Student: The target is a MafI family immunity protein.

Target sequence: MMVLKIDESKLLTDMYSDEYFPNHLVDKLKSILLTACKEIESQKPKKLEELYTITCQATELINDLQGEFEESDSEIETVARDDIVSSFEYIATMYGFTNADLEELVATRDW

Starting binder: SDYRRWSREEKIAEIEKLIRLIARDFDDLDAGFAYFYRIRGRYKDRDRYLRDYRNFVEQKIGYIRKKIRKIEELLRLL

Predicted starting complex, target first:
Amino acid sequence: MMVLKIDESKLLTDMYSDEYFPNHLVDKLKSILLTACKEIESQKPKKLEELYTITCQATELINDLQGEFEESDSEIETVARDDIVSSFEYIATMYGFTNADLEELVATRDW
Amino acid sequence: SDYRRWSREEKIAEIEKLIRLIARDFDDLDAGFAYFYRIRGRYKDRDRYLRDYRNFVEQKIGYIRKKIRKIEELLRLL
């Protein structure tokens, strides 16, 4: 496994602890976040705009999971929304972007 | 899903589940109102805040309406 600057166990903790969210779907969501981490490591963004491009691409992939959550009688709702934004904040901070605008990190969300 | 192939018992169970999910949807509307109020200071632009707020409400209402339509179809097929 590639060495990442983040602790995976800090990602999506509220969603994992709530049976409303199927674990296998939360795993897919985490994989999207970890892929975003790998993109940050590869592209080495220097500006916030470059970071937001990466996180918004990840956000669009998260948008695509909504149908799978719905099929499992679940939803990316308020608990999930807060958890995802907090996870993006953690990622941004660990890669040195302590001043990221949280709404810009997920600007392309439709949840 | 093709509900015509389901047993009467399966249809009744699904109706009851859908009603419970709708109740959760309304609880989430309350939680979401509080959430959007809490994060309002993160927005630099009021129009963007209102857009996101509107999208949240519209999406949740859409999910509720979809579940109501499923219940109506199941009832018709009982």
């Amino acid at each position: 496994m590639m060495v990442l600057k983040i602790d995976e166990s800090k990602l999506l903790t509220d969603m994992y602890s709530d049976e409303y969210f199927p674990n296998h779907l939360v795993d897919k969501l985490k994989s999207i976040l970890l892929t975003a981490c790998k993109e940050i490591e590869s592209q080495k963004p220097k500006k916030l705009e470059e970071l937001y491009t990466i996180t918004c691409q990840a956000t669009e992939l998260i948008n695509d999971l909504q149908g799978e959550f719905e099929e499992s009688d679940s939803e990316i709702e308020t608990v999930a929304r807060d958890d995802i934004v907090s996870s993006f904040e953690y990622i941004a901070t660990m890669y040195g972007f302590t001043n990221a605008d949280l709404e810009e990190l997920v600007a392309t969300r439709d949840w | 899903s093709d509900y015509r192939r389901w047993s009467r018992e399966e249809k009744i169970a699904e109706i009851e589940k859908l009603i419970r999910l709708i109740a959760r949807d309304f609880d989430d509307l309350d939680a979401g109102f509080a959430y959007f109020y809490r994060i309002r200071g993160r927005y630099k632009d009021r129009d963007r805040y209102l857009r996101d707020y509107r999208n949240f409400v519209e999406q949740k209402i859409g999910y509720i309406r979809k579940k109501i339509r499923k219940i109506e179809e199941l009832l018709r097929l009982l």

Every structure and outcome here is a computed prediction, not a measurement.

Binder D52, in helix 2, forms a salt bridge with target R109 but lies near the like-charged E103. Is the D52N design predicted to bind more tightly than its parent, the best design so far?

Tutor: No, less tightly. It has no reliable pose to inspect, but losing the salt bridge may cost more than easing the repulsion gains.

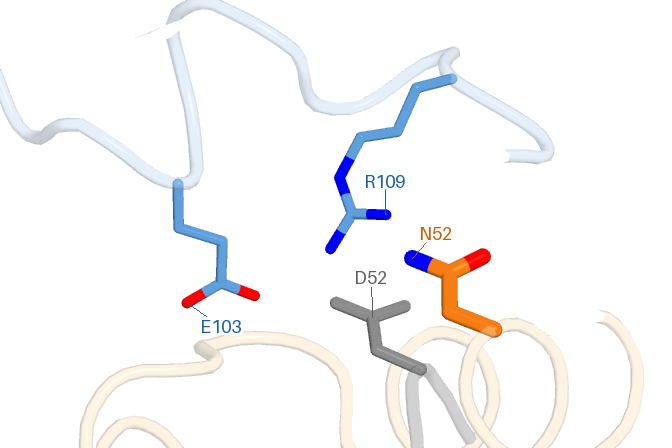
D52N beside target E103 and R109, with the old side chain gray, the new one orange and target residues blue. Only one of the repeated predictions is pictured each time, with dashes for its possible hydrogen bonds; the description keeps to bonds found in a majority of the models.

Student: In helix 1, binder K17 rests against target D73 and pairs with its charge. Is K17W worth pursuing?

Tutor: No, predicted binding is far worse, and the binder's placement becomes uncertain. A bulky, neutral tryptophan probably cannot stand in for that charge pair.

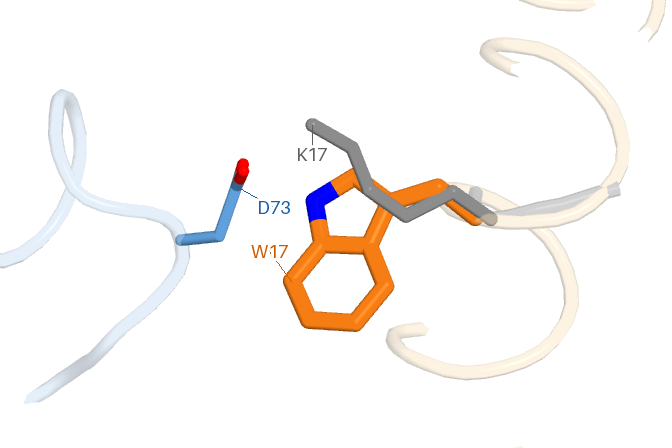
K17W laid onto the parent's pose, beside target D73.

Student: Binder R42, in helix 1, touches target L102 and forms a salt bridge with E103. Would R42M be a gain or a loss?

Tutor: A large predicted loss, with no dependable pose. Methionine keeps a long, flexible chain, which suggests that the charged tip matters.

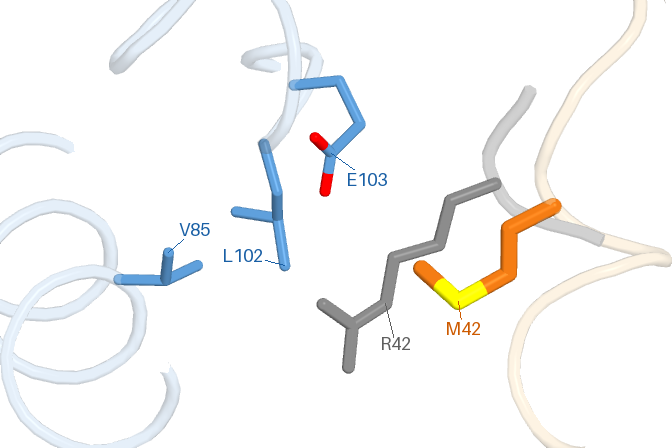
R42M laid onto the parent's pose, near target V85, L102 and E103.

Student: In helix 1, binder D28 hydrogen-bonds to target T78 and lies against E77, close to E75 too. Binder G32 only grazes T78. Tell me whether D28Q+G32N affects binding.

Tutor: It seems to: modelled binding weakens sharply, and no convincing complex emerges. Despite its acidic neighbours, aspartate may suit those hydrogen bonds, or asparagine may crowd the space glycine leaves. The swaps cannot be judged separately.

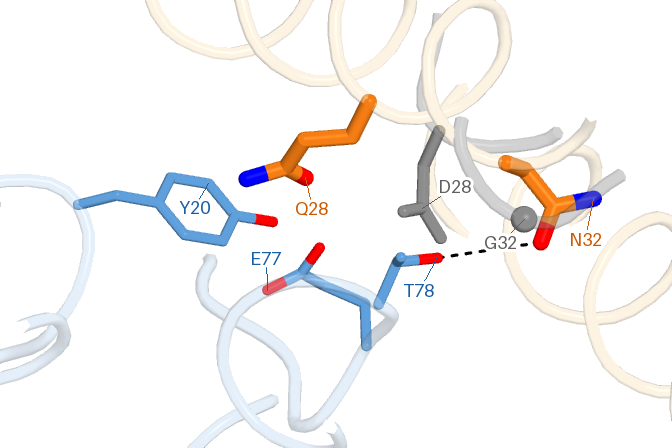
D28Q+G32N with target Y20, E77 and T78.

Student: Binder A23, in helix 1, has no steady target contact, while D52 still pairs with target R109 near E103. Should A23D+D52Q count as a downgrade?

Tutor: No, a large predicted upgrade, and it becomes the parent. Q52 lies against target R109 and hydrogen-bonds to it and to the backbones of A107 and R109. Binder D23 makes no steady contact, and R42 loses its touch on target L102. Glutamine is one carbon longer than asparagine, so it may reach partners that N52 cannot, though a contribution from A23D remains possible.

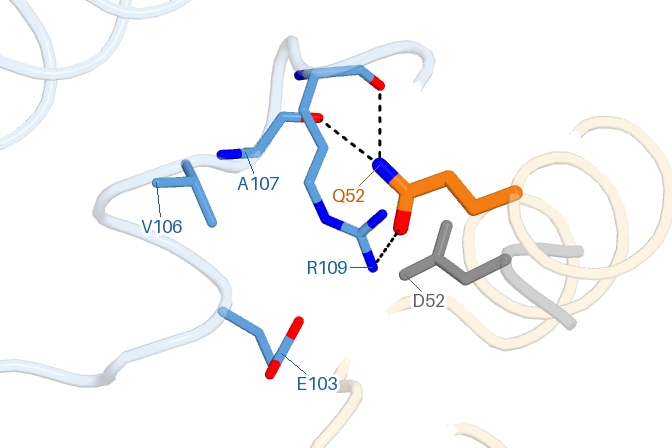
D52Q with target E103, V106, A107 and R109.

Student: Binder Y63, in helix 2, leans on target E70 and E75. Claim: the Y63K design and the parent bind about equally. True or false?

Tutor: False; it is predicted to bind worse. K63 gains a salt bridge with E75 but leaves E70. Binder L21 also loses contact with target Y20, and binder Q59 its hydrogen bond to target Q66. A broad ring spanning both glutamates seems more useful than one extra charge pair.

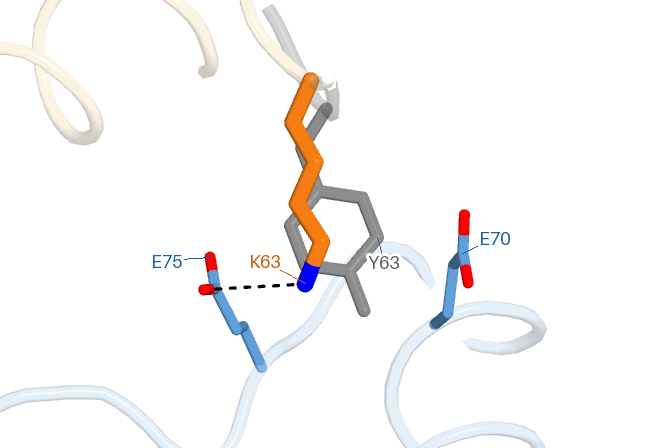
Y63K with target E70 and E75.

Student: Binder Q59, in helix 2, hydrogen-bonds to target Q66 and the D110 backbone, while Y63 spans those glutamates. Does Q59A+Y63F bind more tightly than the parent?

Tutor: No, less tightly in the prediction. F63 keeps both contacts, but A59 has no steady partner. Contacts also shift at binder Y35 and R48, and Q52 loses part of its hold on target A107 and R109. Losing Q59's hydrogen bonds is a plausible cause, but neither swap is isolated.

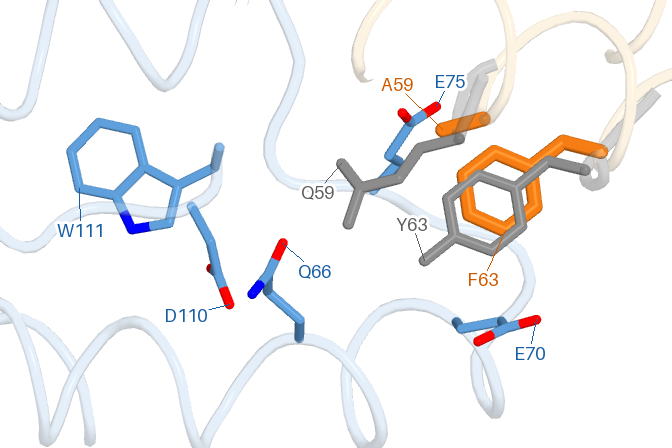
Q59A+Y63F with target Q66, E70, E75, D110 and W111.

Student: Binder R51, in helix 2, has no stable contact with the target. Is R51E worth pursuing?

Tutor: No, computed binding is far worse, with no trustworthy pose. Direct contacts don't explain this. The charge reversal might repel the acidic target or disturb the binder's own fold.

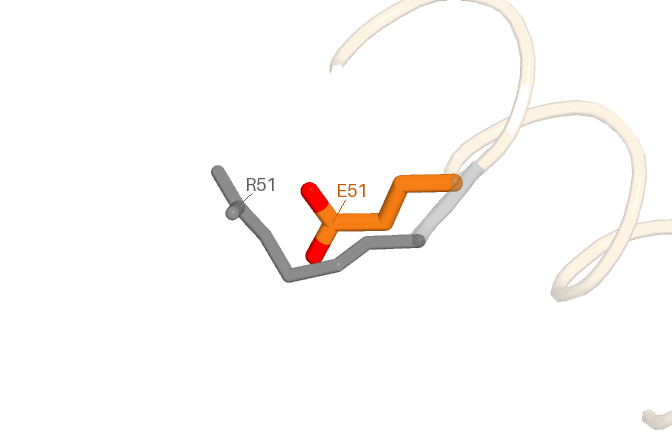
R51E, with no target residue close enough to draw.

Student: Binder R24, in helix 1, forms a salt bridge with target D18 and rests on Y20. Would R24E be a gain or a loss?

Tutor: A large predicted loss, leaving the binding arrangement unresolved. Glutamate would probably repel D18 and cover less of the Y20 ring.

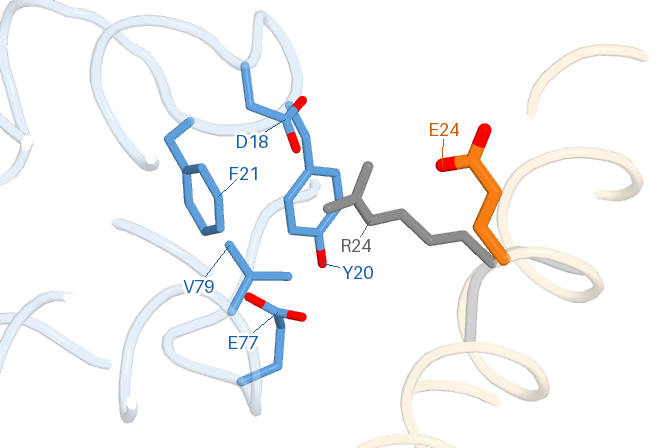
R24E laid onto the parent's pose, near target D18, Y20, F21, E77 and V79.

Student: Binder Y35, in helix 1, nestles against target T78, R81 and D82, and binder Y63 against target E70 and E75. Tell me whether Y35E+Y63F affects binding.

Tutor: It seems to: predicted binding weakens greatly, and the binder cannot be placed reliably. Trading a ring for an acid beside D82 looks costly, though Y63F may share the blame.

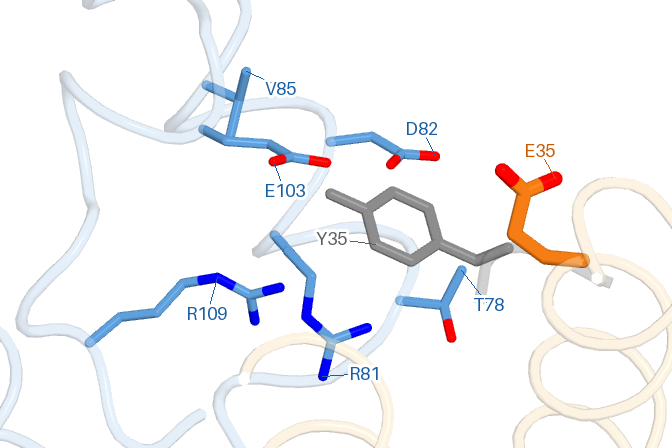
Y35E with target T78, R81, D82, V85, E103 and R109.

Student: In helix 1, binder L21 touches target Y20 and D73, and binder R42 lies against target E103. Is L21V+R42F a downgrade?

Tutor: Yes, a steep predicted downgrade, without a credible pose. Valine may be too short to reach leucine's partners, and phenylalanine, like methionine, offers E103 no positive charge. Either swap could be responsible.

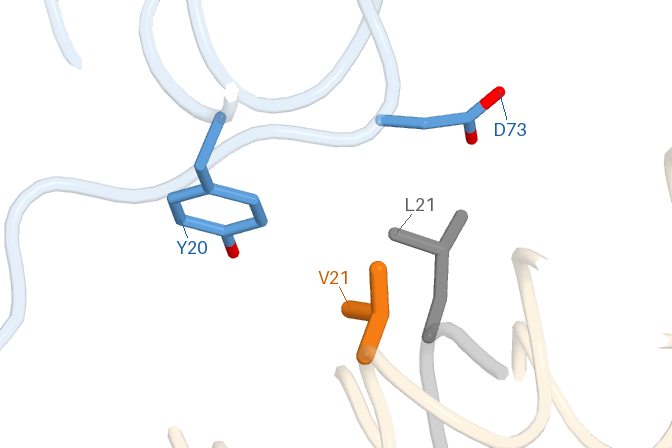
L21V with target Y20 and D73.

Student: D45, in the binder's loop, makes no lasting target contact. Claim: the D45N design and the parent bind about equally. True or false?

Tutor: False; it is predicted to bind better, so D45N joins A23D+D52Q in the parent. N45 makes no lasting contact either, so contacts offer no explanation. Removing a negative charge may ease long-range repulsion, or asparagine may suit the loop's shape.

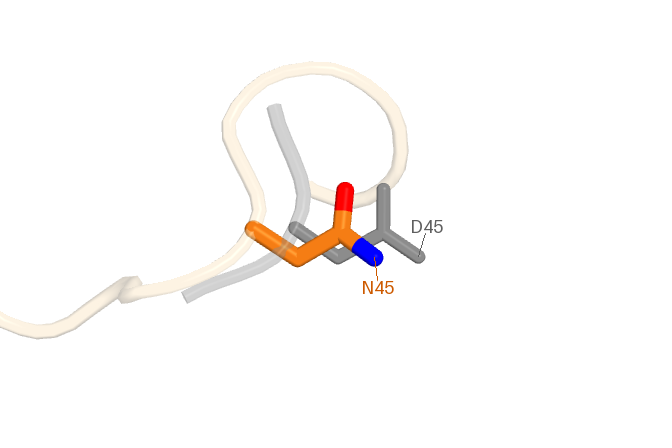
D45N, with no target residue close enough to draw.

Student: In helix 2, binder R46 has no steady target partner, and Q59 hydrogen-bonds to the backbone of target D110. Does R46K+Q59K bind more tightly than the new parent?

Tutor: No, about as tightly by prediction, so the parent stays. K46 still has no partner. K59 keeps the backbone bond and adds a salt bridge with D110 and a hydrogen bond to target Q66, with no evident net benefit.

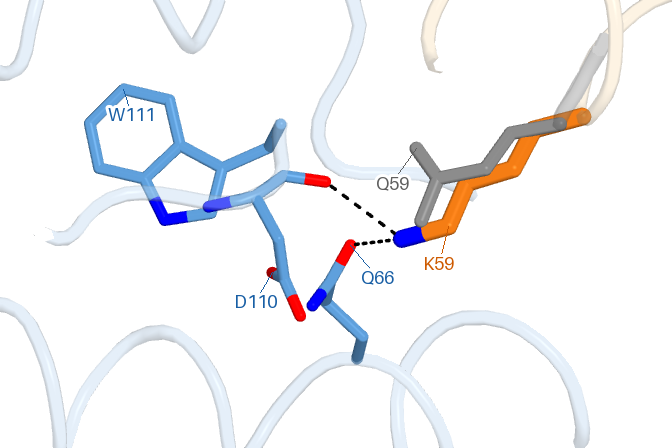
Q59K with target Q66, D110 and W111.

Student: Binder K44, in the loop, just brushes target D101. Binder K66, in helix 2, lies against target E70 in a salt bridge. Is K44Q+K66R worth pursuing?

Tutor: No, it is expected to bind worse. Q44 gains a hydrogen bond to D101 and R66 keeps lysine's contacts, so the contacts don't account for the drop. The loop's lost positive charge may matter, but so may the bulkier arginine.

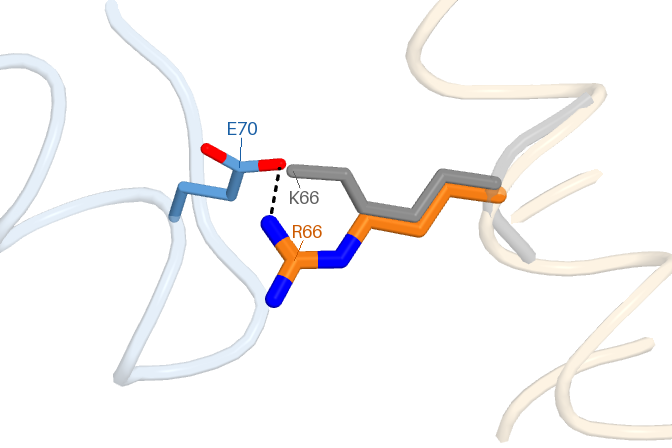
K66R with target E70.

Student: Binder I39, in helix 1, skims target E103 and R109, while binder Y53, in helix 2, has no steady contact. Would I39V+Y53L be a gain or a loss?

Tutor: Neither one in the prediction, and the parent is kept. V39 still skims E103, and L53 gains no partner. Both positions probably contribute little directly, so smaller hydrophobic side chains are tolerated.

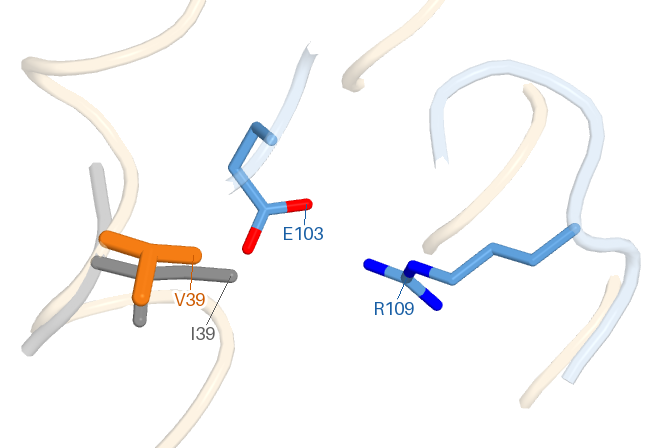
I39V with target E103 and R109.

Student: Binder Q59 still bonds to the backbone of target D110. Tell me whether Q59K alone affects binding.

Tutor: It doesn't appear to in the prediction, so it is not carried forward. K59 again adds bonds to target Q66 and D110, while binder K66 lies less closely against target E70. The cost of pulling a flexible, charged side chain away from water may offset the new bonds.

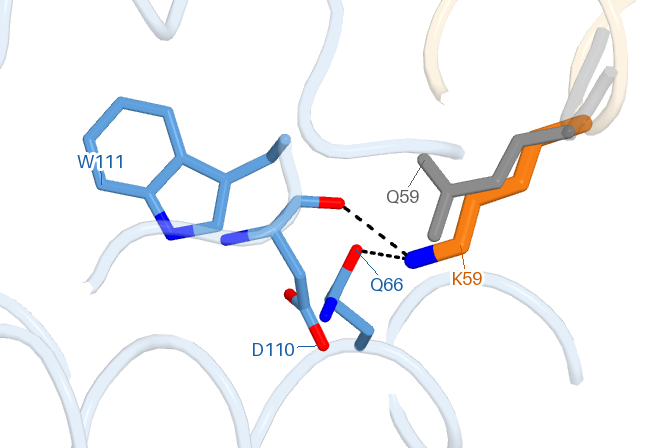
Q59K alone, with target Q66, D110 and W111.

Student: Which design is best overall?

Tutor: A23D+D45N+D52Q, which is predicted to bind far better than the start.

Its sequence: SDYRRWSREEKIAEIEKLIRLIDRDFDDLDAGFAYFYRIRGRYKNRDRYLRQYRNFVEQKIGYIRKKIRKIEELLRLL

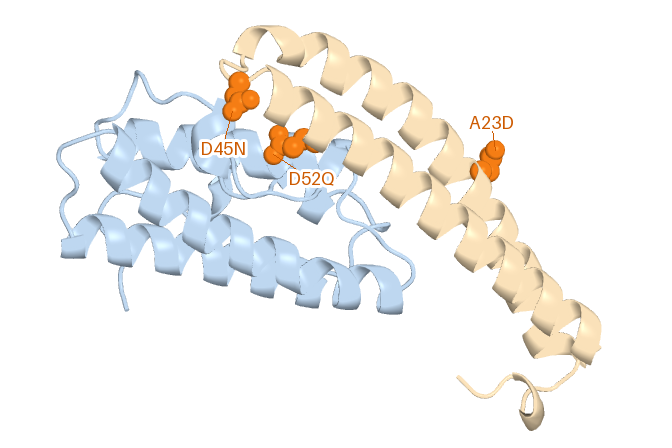
The final complex, with the target pale blue, the binder pale orange and the side chains changed by A23D+D45N+D52Q as orange spheres.

Student: What does this target want from a binder?

Tutor: The predictions favor positive side chains facing its acids. On helix 1, binder K17, R24, R38 and R42 pair with target D73, D18, D82 and E103, respectively. On helix 2, binder R48, K60 and K66 pair with target E104, E75 and E70. Single swaps support K17, R24 and R42; the case for the others rests on modelled contacts.

They also favor broad side chains lying against the surface: binder Y35 on target T78, R81 and D82, binder Y63 across target E70 and E75, and probably binder L21 on target Y20 and D73. For hydrogen bonds to the target's backbone, they favor glutamine at binder position 52, glutamine or lysine at 59, and keeping D28 together with the small G32.

They argue against stripping the charge from binder positions 17, 24 or 42, using asparagine at 52, or trading the ring at 63 for lysine. Acids at 45 and 51 are disfavored even without direct contact, though D23 is tolerated. An extra salt bridge alone is no reason to expect tighter binding.